Researcher: The binder covers a mostly helical patch on a bacterial helix-turn-helix transcriptional regulator, where nonpolar side chains lie among charged ones beside a short loop.

The target is: MDAFEKVLGRVIAQRRKTVGMSQEAVAFRCKLHPTYISQLERGLKSPTIRVLRLIAEALDTSASELLMAAESEGANRPVDE

The starting minibinder, of 72 residues, is: SFLSENLSDEELAEKFEEYLADEPPRPAYGDITISQLLAAYKAYAARNGLDPDKGAFSRAMDFFDRYEEANQ

Predicted starting complex, target first:
């Protein structure tokens, strides 16, 4: 099941755009490669505990807020969708 | 991998209990993916008579805080 990763990646991208940061700026703040940030936002990589907290800090939010947003977006779908 | 799609519910629940009991949390735990952690919690919750769809992220975040404190 990779649907959660795509939803989480979309939530991260939406937060990043809201705070006005480029993927490169986020990667720099997290000491990660910009390609890795792109892959996370596209749902191609599953973030680890360590990575998610670094990204949340760079985006002026918490890992909890990102996870809750992803859970809420996924949970709003009817079972048959 | 540490958590696969084919782990039994008991194995997943035991992994989550191992996370809770391991003191201090090992540095390698930072390499656990969010999906793996949530799956382990769901199995643990079911084994202990809790609703696996409630409190999962709160419990995962408590583990994050313990991990961060131990592995700054």
């Amino acid at each position: 099941m990779d649907a959660f990763e795509k939803v989480l990646g979309r939530v991260i991208a939406q937060r990043r755009k809201t705070v006005g940061m480029s993927q490169e700026a986020v990667a720099f703040r997290c000491k990660l490669h910009p390609t890795y940030i792109s892959q996370l936002e596209r749902g191609l990589k599953s973030p680890t505990i360590r990575v998610l907290r670094l990204i949340a800090e760079a985006l002026d939010t918490s890992a909890s807020e990102l996870l809750m947003a992803a859970e809420s977006e996924g949970a709003n779908r009817p079972v048959d969708e | 991998s540490f958590l696969s799609e084919n782990l039994s519910d008991e194995e997943l629940a035991e992994k989550f209990e191992e996370y809770l009991a391991d003191e201090p949390p090992r540095p390698a735990y930072g390499d656990i993916t969010i999906s793996q952690l949530l799956a382990a919690y769901k199995a643990y919750a079911a084994r202990n008579g809790l609703d696996p769809d409630k409190g999962a992220f709160s419990r995962a975040m408590d583990f994050f805080d313990r991990y961060e404190e131990a592995n700054q």

Modeller: All the structures and binding effects we discuss are computed, not measured. Each round changes the binder and is compared with the current lead, the best design up to that point.

Researcher: What happens with I34F+L38A+F63W+E68K?

Modeller: In helix 3, Ile34 sits against target Phe4, Pro47, Ile49 and Leu52, and Leu38 meets target Phe4. In helix 4, Phe63 contacts target Ile49, and Glu68 grazes target Arg53. The variant is predicted to bind worse and cannot be placed reliably. Altered nonpolar packing may be responsible, but no single change can be blamed.

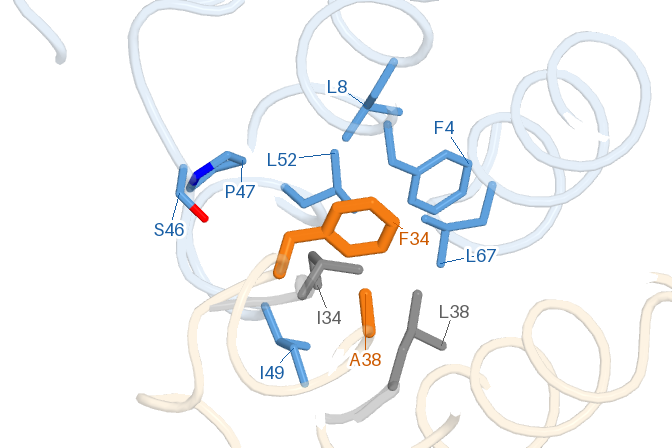
I34F and L38A near target Phe4, Pro47, Ile49 and Leu52, with old side chains gray, new ones orange and target residues blue. Throughout, dashed lines are the polar contacts of just the one model drawn; the text goes by what most predictions agree on, which may be fewer bonds.

Researcher: And G30V+I34M+S35Y+Y67M?

Modeller: Besides Ile34, this replaces Gly30 in helix 2, whose backbone hydrogen-bonds to that of target Arg50; Ser35, which bonds to target Glu5; and Tyr67, which skims target Ile49 and Arg50. Predicted binding is far worse. With no trustworthy pose, the cause stays open.

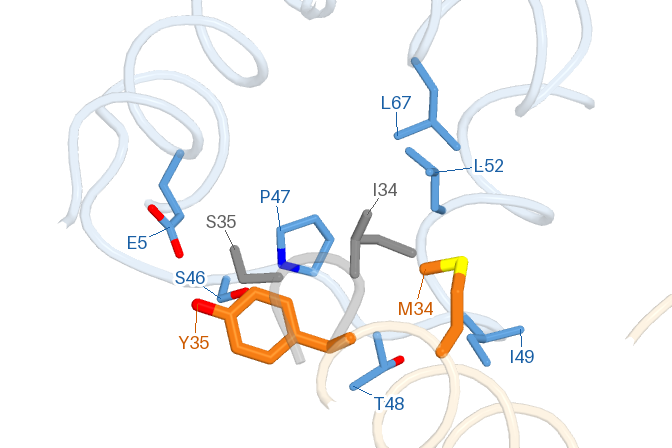
I34M and S35Y laid onto the earlier design's pose, near target Glu5, Pro47 and Ile49.

Researcher: What about I32D+T33Q+F57M+F63Y?

Modeller: In the binder's loop, Ile32 pairs its backbone with target Ile49, and Thr33 brushes the target loop. In helix 4, Phe57 rests on target Phe4, Leu67 and Glu71, and Phe63 on target Ile49. This set is predicted to bind far worse, again without a dependable pose. Aspartate near nonpolar surface could be costly, though the round does not isolate it.

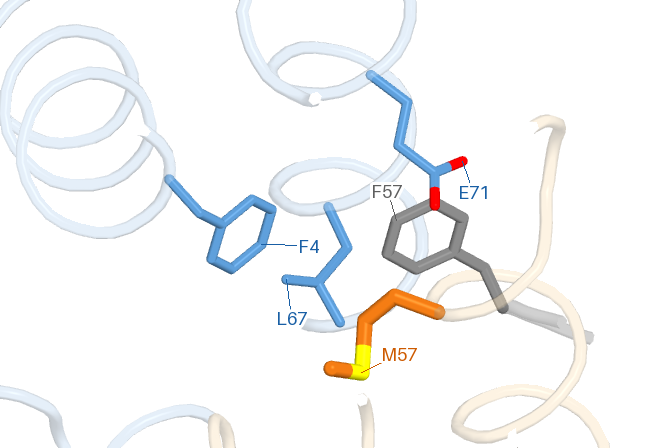
F57M beside target Phe4, Leu67 and Glu71.

Researcher: How does F64L fare on the starting design?

Modeller: Phe64, in helix 4, lies against target Ile49, Arg53 and Ala63. The variant is predicted to bind far better and becomes the current lead. Leu64 keeps target Ile49 and Ala63 and adds target Ser64 and Leu67, while binder Tyr67 settles against target Arg53. The smaller, branched side chain probably fits this site better than a rigid ring.

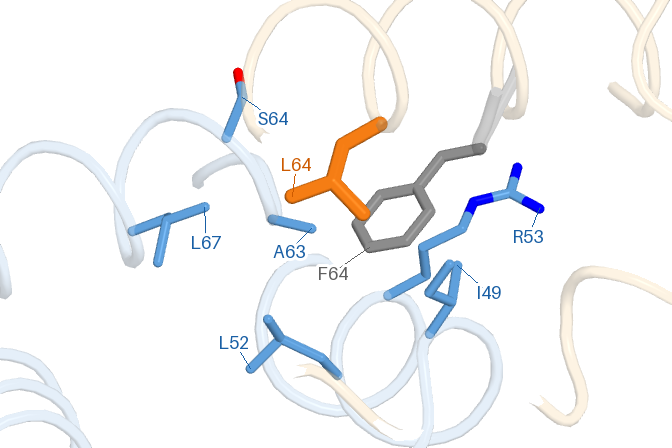
F64L among target Ile49, Arg53, Ala63, Ser64 and Leu67.

Researcher: What follows from Y19M+F57V+M61A+D65R?

Modeller: Tyr19, in helix 1, has no lasting target contact. Along helix 4, Phe57 meets target Phe4, Leu67 and Glu71; Met61 covers target Ser64, Leu67 and Met68; and Asp65 hydrogen-bonds to target Ser64. The combination is predicted to bind better, so all four changes carry forward.

Val57 keeps the same partners, Ala61 retains target Leu67, and Arg65 only grazes target Ser64 and Met68. Binder Thr33 gains packing with target Pro47, and binder Glu68 touches target Ala63 and bonds to its backbone. Smaller side chains may let the helix seat better, but the credit belongs to the set.

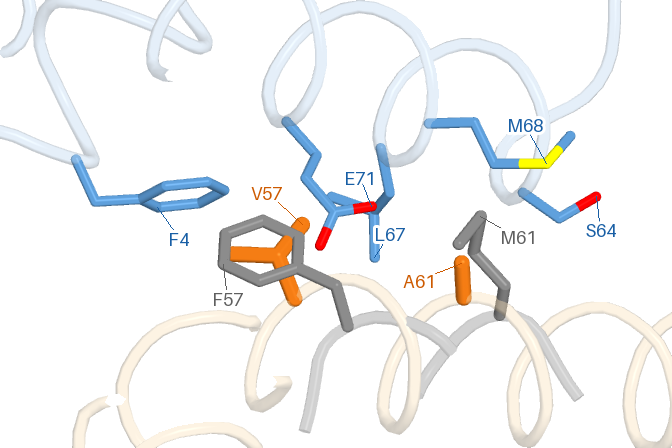
F57V and M61A facing target Phe4, Ser64, Leu67, Met68 and Glu71.

Researcher: And L38I?

Modeller: Leu38 leans on target Phe4. Predicted binding is about the same, so leucine stays. Ile38 keeps that contact, and binder Ile34 gains target Leu67. Either isomer seems able to cover the ring.

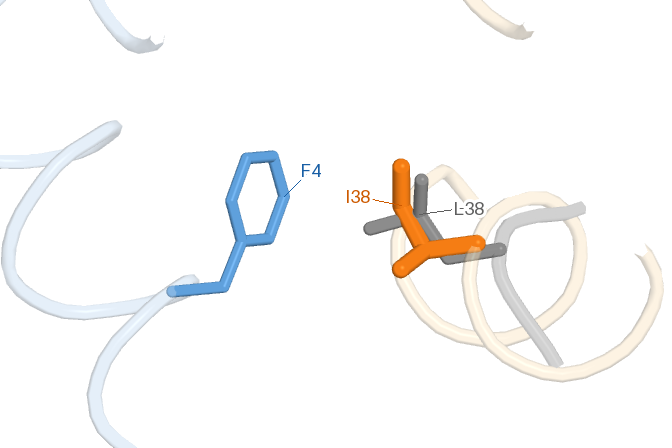
L38I next to target Phe4.

Researcher: What does Y41V do?

Modeller: Tyr41, in helix 3, makes no persistent contact with the target. With valine, the design is predicted to bind better and becomes the current lead. Val41 also stays off the target, while binder Ala61 gains target Met68 and binder Thr33 loses its packing with target Pro47. The helices may settle differently, but the contacts do not really explain the gain.

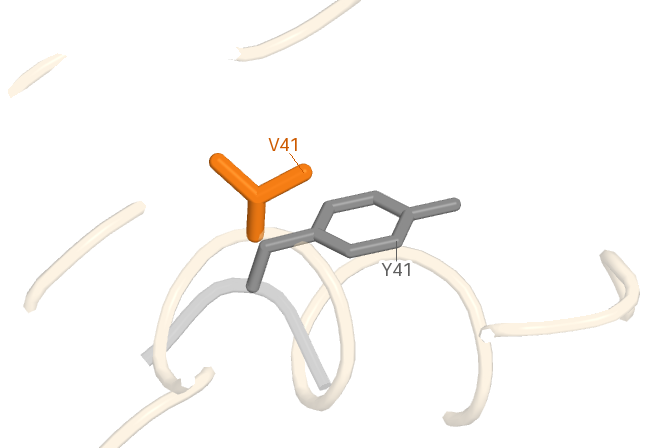
Y41V, with no target residue near enough to draw.

Researcher: How about L7D+S8T+K15R+R65K?

Modeller: Leu7 and Ser8, in a loop, and Lys15, in helix 1, have no steady target partners. Arg65 lightly touches target Ser64 and Met68. The prediction is essentially unchanged, and the set is not kept. Lys65 skims target Ser64 and the others remain unengaged, which may be why little happens.

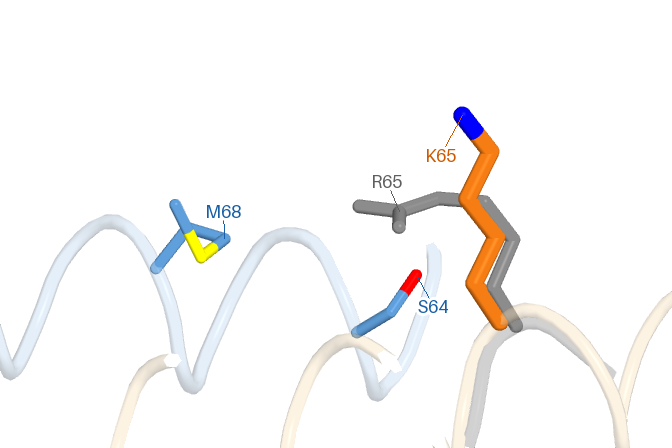
R65K near target Ser64 and Met68.

Researcher: And Y29D?

Modeller: Tyr29, in helix 2, only brushes target Ile49. This variant is predicted to bind far worse. Asp29 brushes the same residue, and binder Ile32, Thr33 and Phe63 even gain packing, so the contacts do not account for the loss. Perhaps the ring supports the binder's own shape, or a charge is poorly tolerated here.

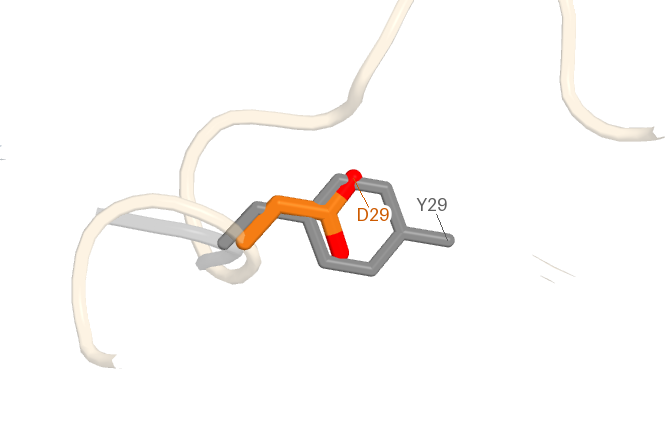
Y29D, with no target residue within drawing range.

Researcher: What comes of G30L+I32V+S35A+L38V?

Modeller: In the current lead, Gly30 makes backbone hydrogen bonds with target Ile49 and Arg50, and Ile32 with target Ile49. Ser35 bonds to target Glu5 and Ser46, and Leu38 covers target Phe4. The variant is predicted to bind worse.

Those backbone bonds survive and Leu30 adds packing, but the Ser35 side-chain bonds vanish and Val38 hardly reaches target Phe4. Despite new contacts elsewhere, binder Glu68 loses its packing with target Arg53 and its bond to target Ala63. Any of these losses could contribute.

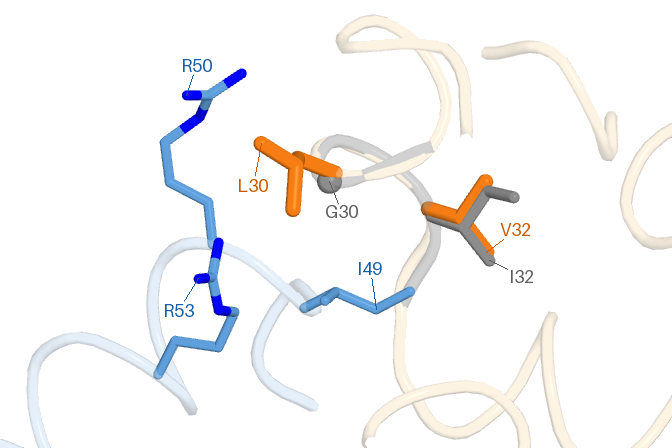
G30L and I32V beside target Ile49, Arg50 and Arg53.

Researcher: What about G30N alone?

Modeller: Gly30 holds target Ile49 and Arg50 through its backbone. With asparagine, predicted binding is worse. Asn30 keeps those bonds, lies against target Arg50 and hydrogen-bonds to target Arg53, which loses its packing with binder Glu68. The new side chain may compete with helix 4 for that arginine.

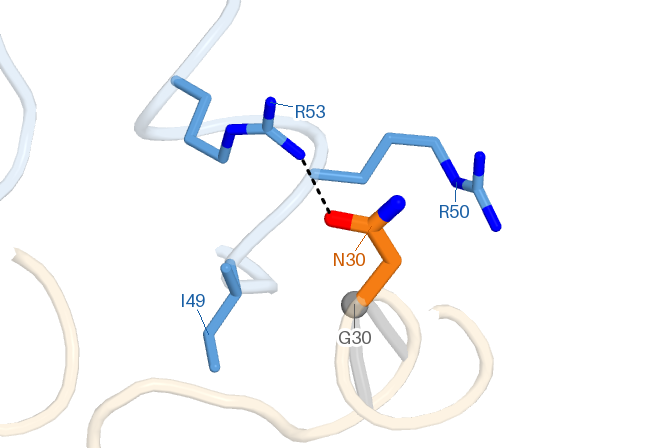
G30N with target Ile49, Arg50 and Arg53.

Researcher: And A60V?

Modeller: Ala60, in helix 4, just reaches target Leu67. The variant is predicted to bind about equally well, so alanine remains. Val60 makes fuller contact with that leucine, and binder Ile34 picks up target Phe4, but the extra nonpolar contact apparently adds little.

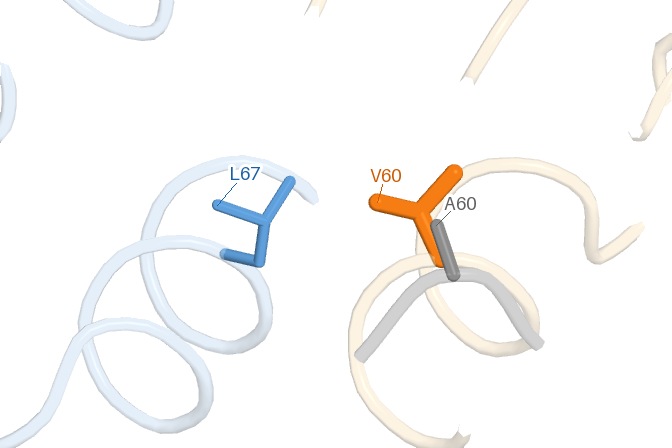
A60V beside target Leu67.

Researcher: How does R65T compare?

Modeller: Arg65 sits at the fringe of target Ser64 and Met68. Predicted binding holds level, and the change is dropped. Thr65 hydrogen-bonds to target Ser64, which may merely replace a bond to water.

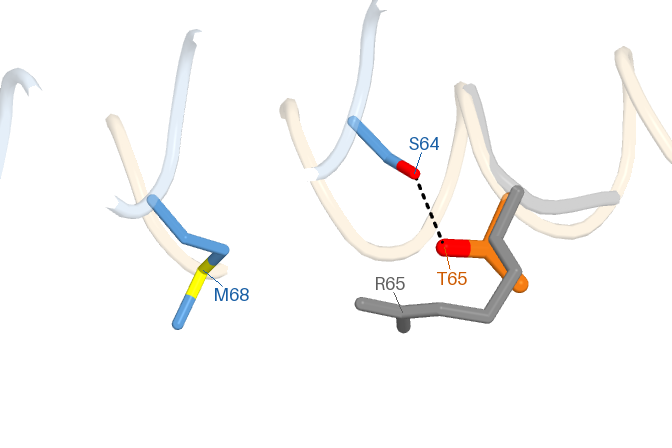
R65T near target Ser64 and Met68.

Researcher: What happens with G30A?

Modeller: Gly30 again offers only its backbone to target Ile49 and Arg50. This variant is predicted to bind much like the current lead, which stands. Ala30 preserves the bonds and touches target Arg50. A methyl group seems small enough to leave neighbouring contacts undisturbed.

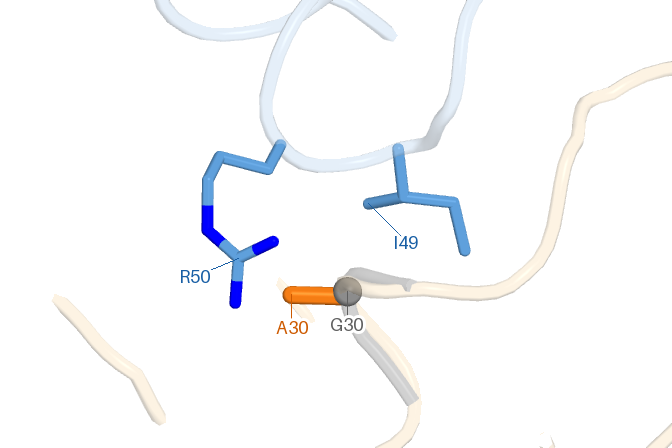
G30A next to target Ile49 and Arg50.

Researcher: And G30W?

Modeller: Replacing that same backbone-bonded glycine, it is predicted to bind far worse. Trp30 keeps the bonds and lies across target Arg50 and Arg53, but binder Tyr67 and Glu68 both lose their packing with the latter. As with leucine and asparagine here, a larger side chain appears to cost helix 4 some of its hold on that arginine.

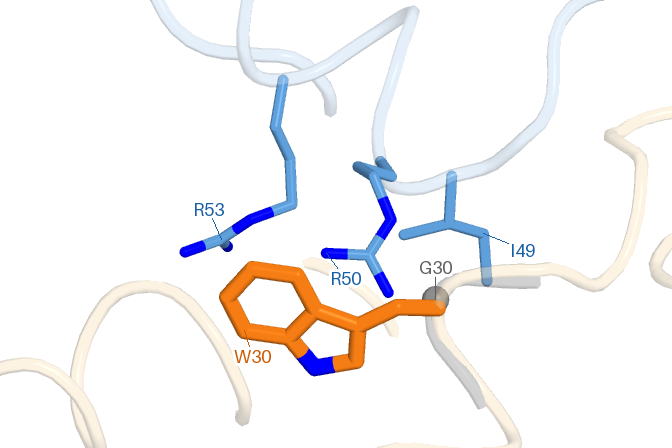
G30W by target Ile49, Arg50 and Arg53.

Researcher: What about S35G?

Modeller: Ser35 hydrogen-bonds to target Glu5 and Ser46. There is no appreciable difference in predicted binding, and serine stays. Gly35 retains only the backbone bond to target Ser46, suggesting that the hydroxyl contributes little.

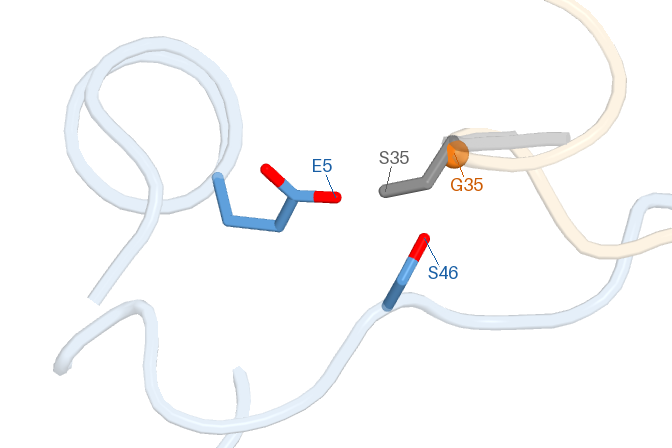
S35G near target Glu5 and Ser46.

Researcher: Which design comes out best overall?

Modeller: The one carrying Y19M+Y41V+F57V+M61A+F64L+D65R, which is predicted to bind far better than the start.

Its sequence is: SFLSENLSDEELAEKFEEMLADEPPRPAYGDITISQLLAAVKAYAARNGLDPDKGAVSRAADFLRRYEEANQ

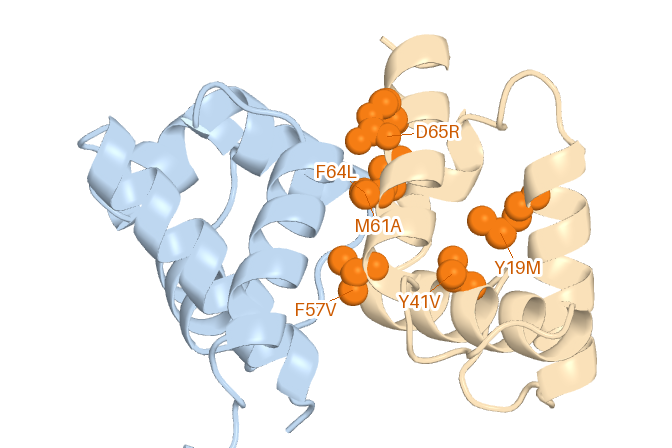
The whole final complex, with the target pale blue, the binder pale orange and side chains that differ from the start as orange spheres.

Researcher: What does this target want from a binder?

Modeller: The predictions favor compact nonpolar side chains over target Phe4, Ile49, Leu52 and Leu67. Binder Leu64 has the clearest support, while Val57 and Ala61 are favored only as part of a set. Binder Ile34 and Leu38 complete the cover, with isoleucine equally acceptable at 38. Off the interface, valine is preferred to tyrosine at 41.

Alongside that patch, the backbones of binder Gly30, Ile32 and Ile34 pair with the target stretch from Pro47 to Arg50, and binder Asp31 forms a salt bridge with target Arg50. Glycine or alanine suits position 30, leaving target Arg53 to binder Tyr67 and Glu68.

The predictions disfavor larger residues at binder position 30, phenylalanine at 64 and aspartate in place of Tyr29. They are largely indifferent to side-chain hydrogen bonds at 35 and 65, or to extra packing at 60, so an added contact is no guarantee of a better design.